Our target is the acetolactate synthase small subunit from Candidatus Roizmanbacteria.

Here is its sequence: MGVGTESVFKNKFMKKIHTITVISENKPGVLYRIADLFLRRKINVEELHVGKTKNPNISLFTIKIEDHEDVIGKVVKQINKIIEVYEVKYE

And here is the minibinder we start from: QESEGITFNFSDKENFTEEAIQKKLDEAEKQFKKAGLDEVQVIAAALALPVILQMKLRKQEEQ

Folding the sequences together gives this model.
Amino acid sequence: MGVGTESVFKNKFMKKIHTITVISENKPGVLYRIADLFLRRKINVEELHVGKTKNPNISLFTIKIEDHEDVIGKVVKQINKIIEVYEVKYE
Amino acid sequence: QESEGITFNFSDKENFTEEAIQKKLDEAEKQFKKAGLDEVQVIAAALALPVILQMKLRKQEEQ
């Protein structure tokens, strides 16, 4: 009973580096709101990449954070609620 | 041609003091001027970086 449950918890709660990719309108407040969200959740940020896109109206952000997968899932849902965000994914 | 963007790294091995944070912000500003990024992207990064760096400082102080 507990062995299978422990294995699932162990995989789910391991801290890992996750890469979040955000595609949004090209507006300066989007990244600030994401950074503020990370601050409020005390998320450890390892890397921020501000990418160039072929469309000047679109921003691309790639962010590496270290945390548990369930925390990342919640953060991604919050980023997706930002009205200027077109798409957010994580790995 | 230009770079494909700018990457900022925030290693936990660094010592995040107020002085070190200001130095990182100054260096980022220089990179913005050289990289030829869209001005909106530059402003976006300039607004977000202090938040991330201050968080690293606070986390370090809790340890």
């Amino acid at each position: 009973m507990g062995v299978g449950t422990e294995s699932v918890f162990k995989n789910k709660f391991m801290k890992k580096i996750h890469t979040i990719t955000v595609i949004s309108e090209n507006k300066p407040g989007v990244l600030y709101r994401i950074a503020d969200l990370f601050l409020r959740r005390k998320i450890n940020v390892e890397e921020l990449h501000v990418g160039k896109t072929k469309n000047p109206n679109i921003s691309l952000f790639t962010i590496k954070i270290e945390d548990h997968e369930d925390v990342i899932g919640k953060v991604v849902k919050q980023i997706n609620k930002i009205i200027e965000v077109y798409e957010v994914k994580y790995e | 041609q230009e770079s494909e963007g700018i990457t900022f790294n925030f290693s936990d091995k660094e010592n995040f003091t107020e002085e070190a944070i200001q130095k990182k912000l100054d260096e980022a500003e220089k990179q913005f001027k050289k990289a030829g990024l869209d001005e909106v992207q530059v402003i976006a990064a300039a607004l977000a970086l202090p938040v991330i760096l201050q968080m690293k400082l606070r986390k370090q102080e809790e340890q």

Every structure and every effect on binding here comes from a prediction model, so take them as presumably sensible guesses rather than measurements.

Round one makes two mutations, I6F and L47V. The binder's Ile6 sits in a strand, hydrogen bonding through its backbone to the target's His49 and Val50. Leu47, in the binder's second helix, rests against the target's Pro28 and Tyr32.

The pair ranks worse than the starting design, which remains our reference, the best design so far. Phe6 keeps the backbone bonds, but Val47 reaches only Tyr32. The shorter side chain may cover too little, or the bulky ring may be at fault.

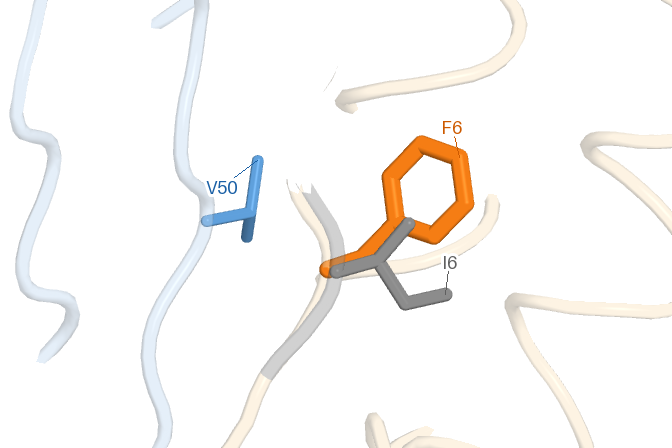
I6F beside the target's Val50, with the old side chain in gray, the new one in orange and the target in blue. The close-ups each come from a single predicted structure, whose polar contacts are dashed; the text follows the consensus of the predictions, so the two can differ.

Round two tries Q41R and K56E, both in the second helix. Gln41 hydrogen bonds to the backbone of the target's Gly51, and Lys56 to the target's Asn44 and the backbone of Val45.

Predicted binding is far weaker. Neither new residue finds a steady partner, and the binder shifts position. Glutamate cannot donate hydrogen bonds as lysine does, which probably contributes, though both anchors are lost together.

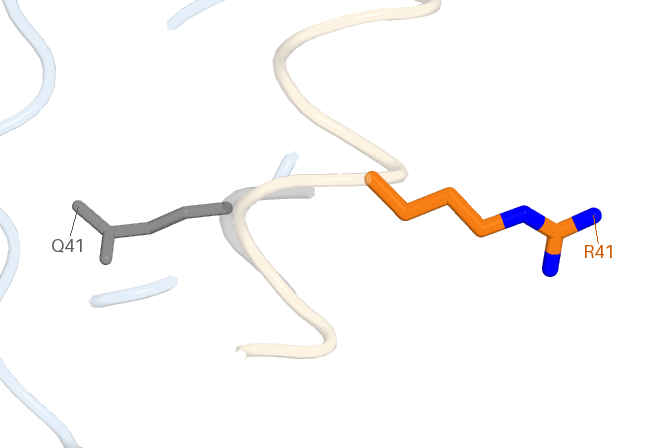
Q41R, with the old binder laid onto the new pose and no target residue near enough to draw.

In round three we have F10N and M55L. Phe10, just past the binder's strand, lies across the target's Val45 through Leu48 and shares a backbone hydrogen bond with Glu46. Met55 touches the target's Leu39, Ile43 and Val45.

This design ranks far worse, and the model cannot place it with confidence, so there are no new contacts to read. Trading a broad aromatic ring for a small polar group is a plausible cause, but M55L may share the blame.

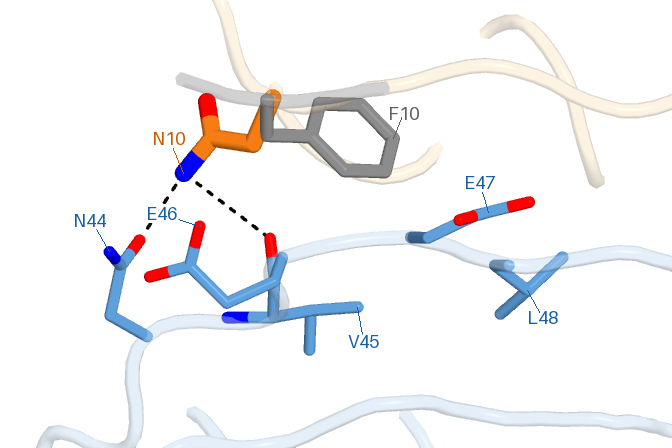
F10N beside the target's strand from Asn44 to Leu48.

Round four brings D38S and V40D, around the start of the second helix. Asp38 hydrogen bonds to the target's Asn26, and Val40 leans on the target loop of Asn26, Lys27 and Pro28.

Predicted affinity is about the same, and the reference stays. Ser38 keeps the hydrogen bond, while Asp40 still touches Asn26 and Pro28. Apparently position 40 can tolerate a polar residue.

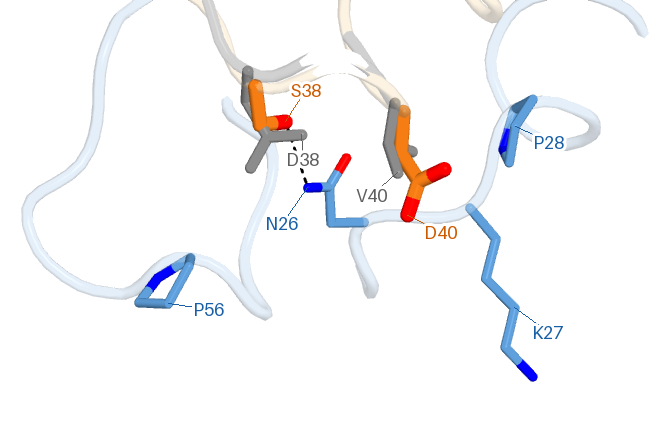
V40D and D38S with the target's Asn26, Lys27, Pro28 and Pro56.

Round five combines I6V and V40N. Recall that Ile6 bonds through its backbone to the target's strand, and Val40 lies against the loop at Asn26.

The design ranks better, and both mutations go into the reference. Val6 keeps the same backbone bonds. Asn40 touches the target's Asn26 and Pro28 and adds a hydrogen bond to the Asn26 backbone. An amide suits exposed loop backbone, so this may explain the gain, although I6V could contribute too.

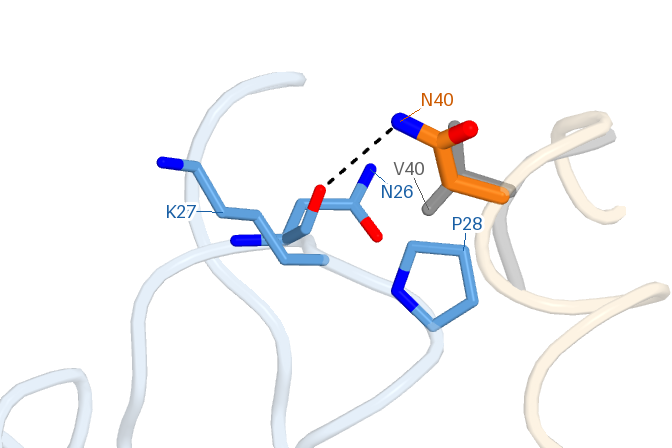
V40N with the target's Asn26, Lys27 and Pro28.

For round six, the mutations are D12H and A48V. Asp12, in a binder loop, hydrogen bonds to the target's Asn44, but sits near the like charges of its Glu46 and Glu66. Ala48 touches the target's Leu31.

Predicted affinity decreases. His12 holds no steady contact. Val48 reaches the target's Leu31, Tyr32 and Ala35, while the binder's Leu47 loses Tyr32 and its Val51 loses both Tyr32 and Ala35. The added bulk seems to gain contacts at its neighbors' expense.

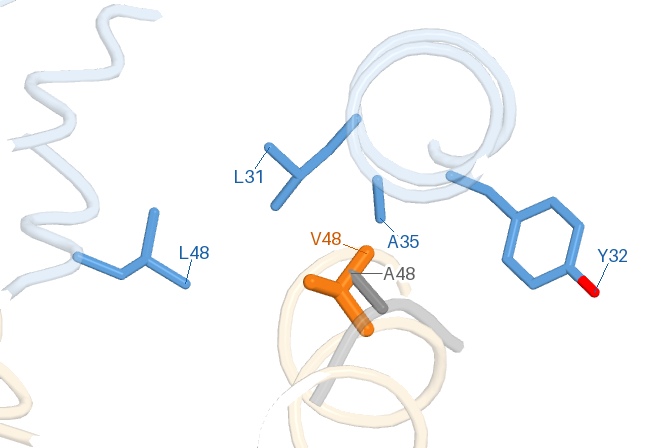
A48V among the target's Leu31, Tyr32, Ala35 and Leu48.

Round seven tests V6L and D12S. Val6 has the backbone bonds to the target's His49 and Val50, and Asp12 has its bond to the target's Asn44.

This pair ranks worse. Ser12 removes the like charge and bonds to both Asn44 and Glu46, which sounds attractive. But Leu6 loses the His49 bond, and the binder's Ile52 and Met55 leave the target's Ala35 and Val45, respectively. Those losses may outweigh any local benefit.

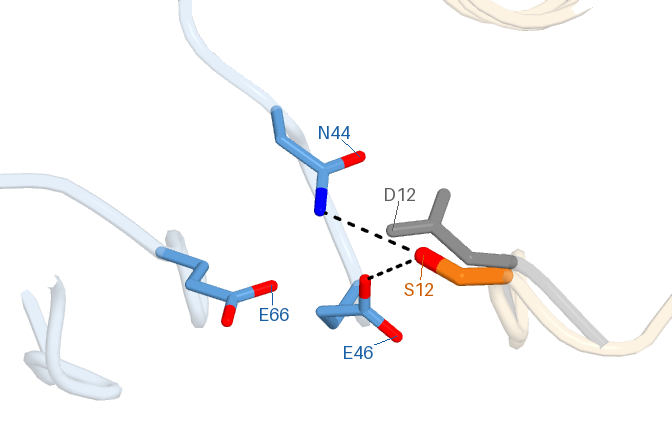
D12S with the target's Asn44, Glu46 and Glu66.

Round eight shortens two side chains, with I43V and K56A. Ile43 touches the target's Pro28, and Lys56 bonds to the target's Asn44 and Val45.

Predicted affinity decreases sharply. Val43 still meets Pro28, but Ala56 has no steady partner. The binder's Asp12 also lets go of Asn44, and its Phe10 of the target's Leu48. Both designs lacking Lys56 fall far behind, which suggests an important anchor, though neither changes it alone.

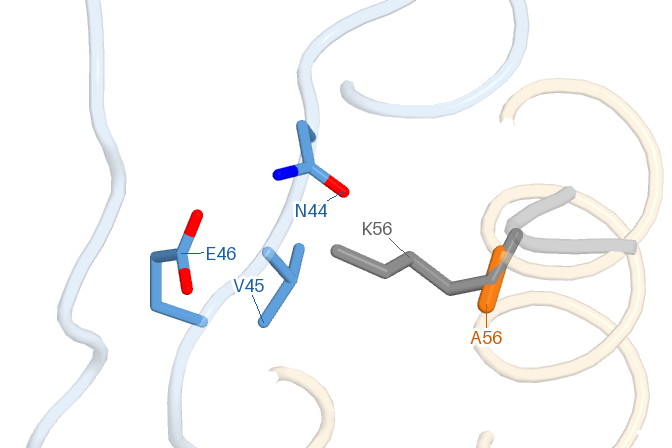
K56A opposite the target's Asn44, Val45 and Glu46.

In round nine, E4P comes with D38S. Glu4, in the binder's opening loop, shares a backbone hydrogen bond with the target's Lys52, and Asp38 bonds to the target's Asn26.

Predicted binding is weaker. Yet Pro4 and Ser38 both preserve those bonds, so the contacts do not tell us why.

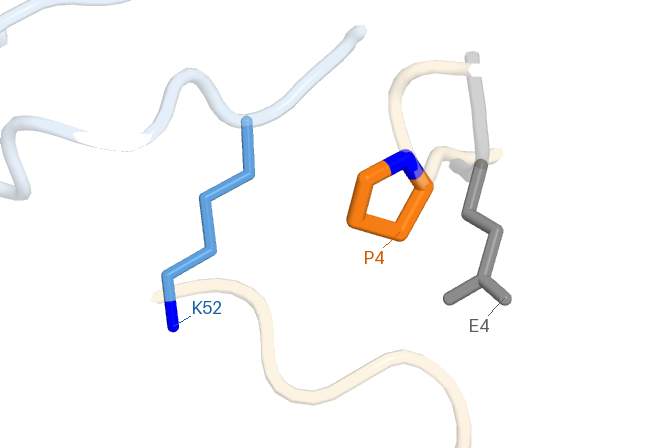
E4P next to the target's Lys52.

Round ten makes three mutations, D12Y, I43T and K59E. Asp12 bonds to the target's Asn44, Ile43 rests on its Pro28, and Lys59 only grazes Asn44.

The result ranks worse than the reference. Each new residue keeps its predecessor's partner, while the binder's Met55 trades the target's Val45 for Lys42. Polar threonine may suit the proline ring less well. Notice that removing Asp12's charge has again brought no net gain.

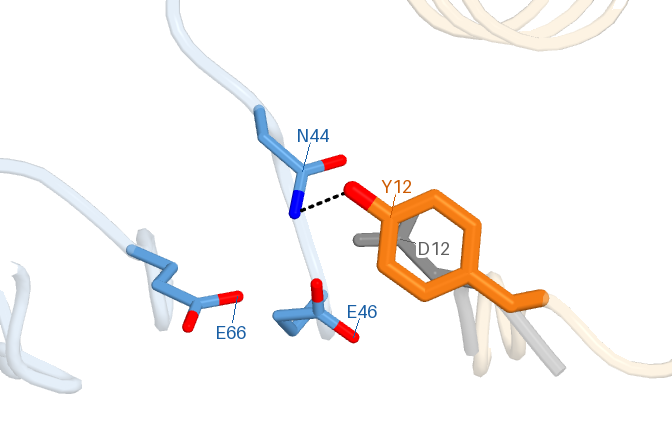
D12Y with the target's Asn44, Glu46 and Glu66.

Round eleven introduces S11Y, D38E and A44V. Ser11 brushes the target's Glu46, Asp38 bonds to its Asn26, and Ala44 nestles against its Pro28 and Leu31.

Here predicted binding is much weaker, and no reliable arrangement of the complex emerges. Perhaps valine cannot fit where alanine sat, but all three side chains grow, so that remains a guess.

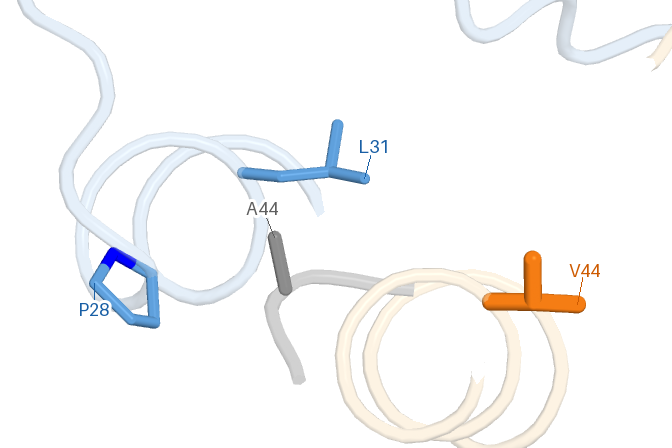
A44V near the target's Pro28 and Leu31, with the variant laid onto the earlier design's pose.

Round twelve pairs L47E with L53Y, both in the second helix. Leu47 lies against the target's Tyr32, and Leu53 has no lasting contact with the target.

Predicted affinity increases, and we carry both mutations forward. Glu47 keeps Tyr32 and adds a hydrogen bond to the backbone of the target's Gly29, although the binder's Ala44 loses its contacts. Glutamate can lay its carbon chain against a ring while its tip accepts a hydrogen bond, which may be the benefit. Tyr53 makes no steady contact but could help indirectly.

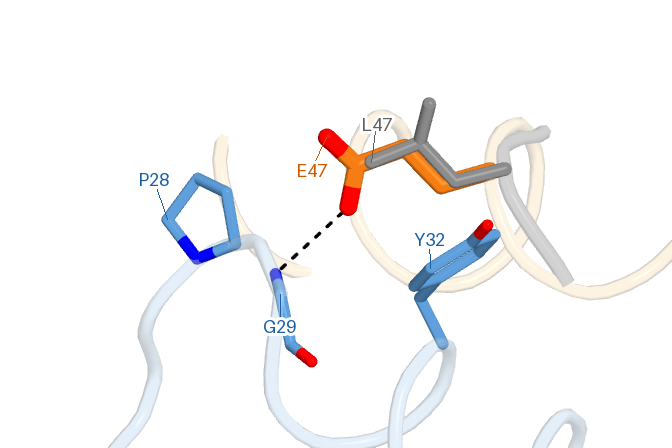
L47E with the target's Pro28, Gly29 and Tyr32.

Round thirteen tries E4P, N9R and R58M. Glu4 has its backbone bond to the target's Lys52. Asn9 only skims the target's Glu46 and Glu47, as Arg58 does its Leu39.

The trio ranks worse. Pro4 and Met58 behave much as before, and Arg9 gains a salt bridge to the target's Glu47. However, the binder's Phe8 stops resting against the target's Leu48, and an ion pair may be poor compensation for that hydrophobic contact.

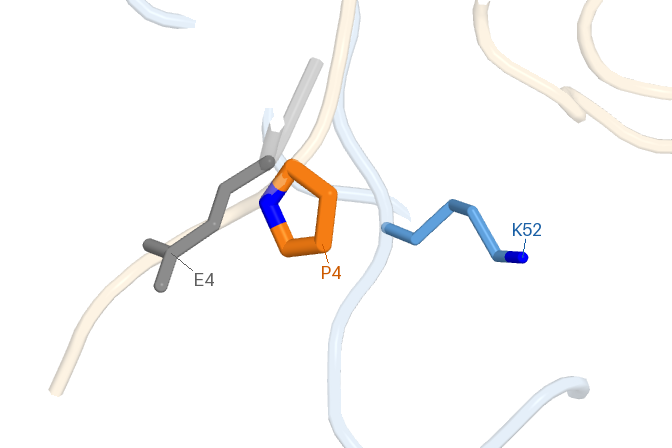
E4P beside the target's Lys52.

Round fourteen takes just E4P and R58M, again replacing the glutamate bonded to the target's Lys52 and the arginine at the edge of its Leu39.

Predicted affinity decreases here too, with no change in contacts to explain it. So these two mutations are unfavorable together even without N9R, and we cannot simply blame Arg9 for the previous result.

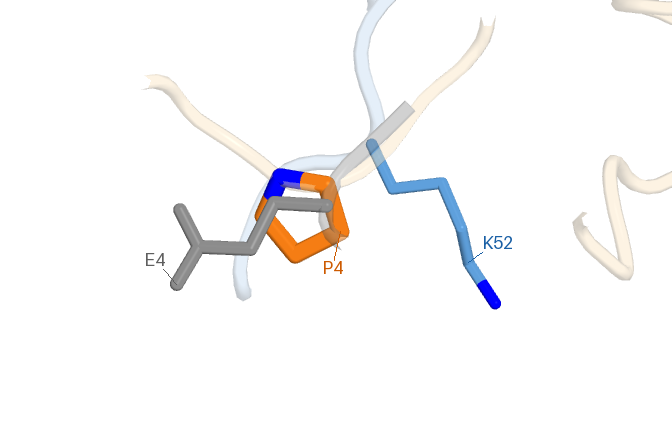
E4P and the target's Lys52.

In round fifteen we see E4Q and A48M. Glu4 bonds to the backbone of the target's Lys52, and Ala48 touches only the target's Leu31.

The design ranks far worse. Gln4 keeps its bond, and Met48 reaches the target's Leu31, Ile34, Ala35, Phe38 and Leu48. Meanwhile, the binder's Phe8, Asp12 and Val51 lose contacts with the target's Leu48, Asn44 and Tyr32, respectively. As with valine, a larger residue here probably crowds the surrounding interface.

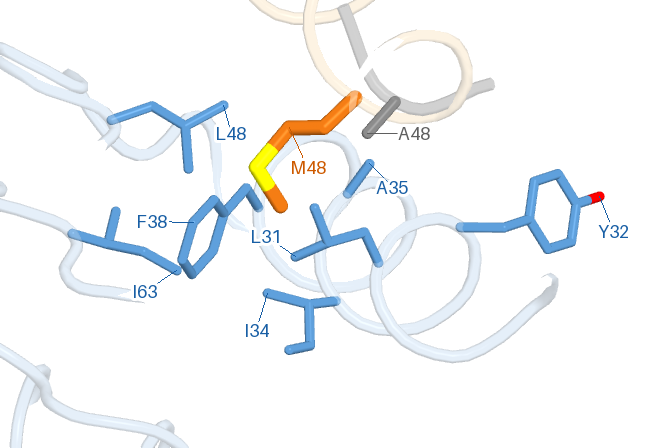
A48M among the target's Leu31, Tyr32, Ile34, Ala35, Phe38, Leu48 and Ile63.

Round sixteen applies E4P and D38S to the current reference, where Glu4 and Asp38 still bond to the target's Lys52 and Asn26.

Predicted binding is weaker. Both bonds survive, Pro4 adds a backbone bond to the target's His49, and the binder's Gln41 gains a hydrogen bond to the target's Ser59. The contacts leave this outcome unexplained.

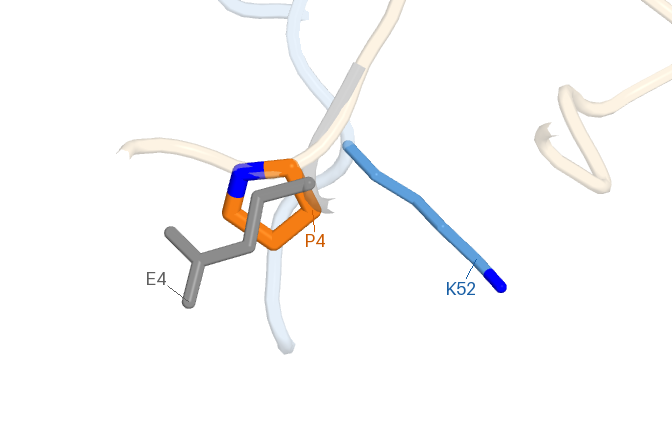
E4P close to the target's Lys52.

Round seventeen combines E4P, F32L and A46L. Glu4 has the backbone bond to the target's Lys52, while Phe32 in the first helix and Ala46 in the second have no steady target contact.

This design ranks better and becomes the reference. Pro4 bonds through its backbone to the target's His49 and Lys52, and Leu32 settles against the target's Val50. Leu46 finds no steady partner, and Asp12 loses its bond to the target's Asn44. Since every other design with E4P ranks worse, the leucines are the likelier help, perhaps by covering Val50 or steadying the binder's fold, but neither is tested alone.

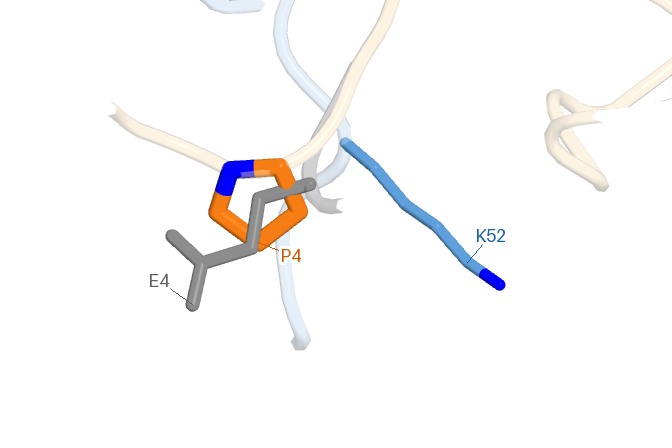
E4P alongside the target's Lys52.

That gives us the best design overall, carrying E4P, I6V, F32L, V40N, A46L, L47E and L53Y. It ranks far better than the start, and its interface is predicted with confidence.

Here is its sequence: QESPGVTFNFSDKENFTEEAIQKKLDEAEKQLKKAGLDENQVIAALEALPVIYQMKLRKQEEQ

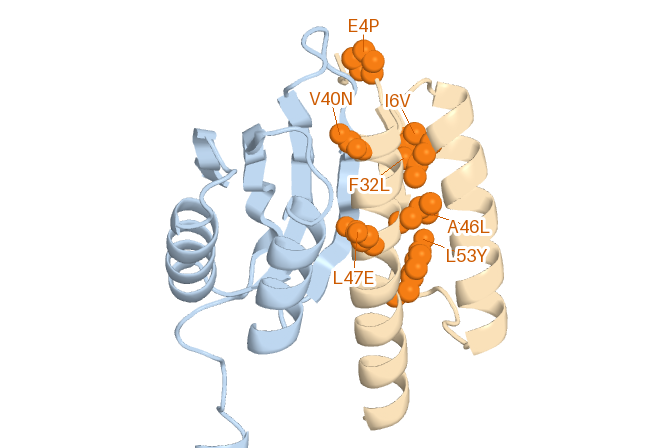
The whole final complex, with the target in pale blue, the binder in pale orange and side chains that differ from the start as orange spheres.

So what does this target want? Remembering that the mutations always come in groups, we can say the predictions favor a binder whose backbone, at positions 4, 6, 8 and 10, pairs with the target from Glu46 to Lys52. They favor keeping the rings of Phe8 and Phe10 against the target's Leu48, with valine at 6 and leucines at 32 and 37 over the target's Val50.

Along the second helix, they favor hydrophobic side chains at 43, 51, 52 and 55, and polar ones that reach the target's backbone: Asn40 to Asn26, Gln41 to Gly51, Glu47 to Gly29 and, above all, Lys56 to Val45, with a further bond to Asn44.

They argue against enlarging the binder's Ala48, and possibly Ala44, and against giving up Lys56 or Phe10. An added contact or a relieved charge is not enough in these predictions when the neighbors lose their hold on the target.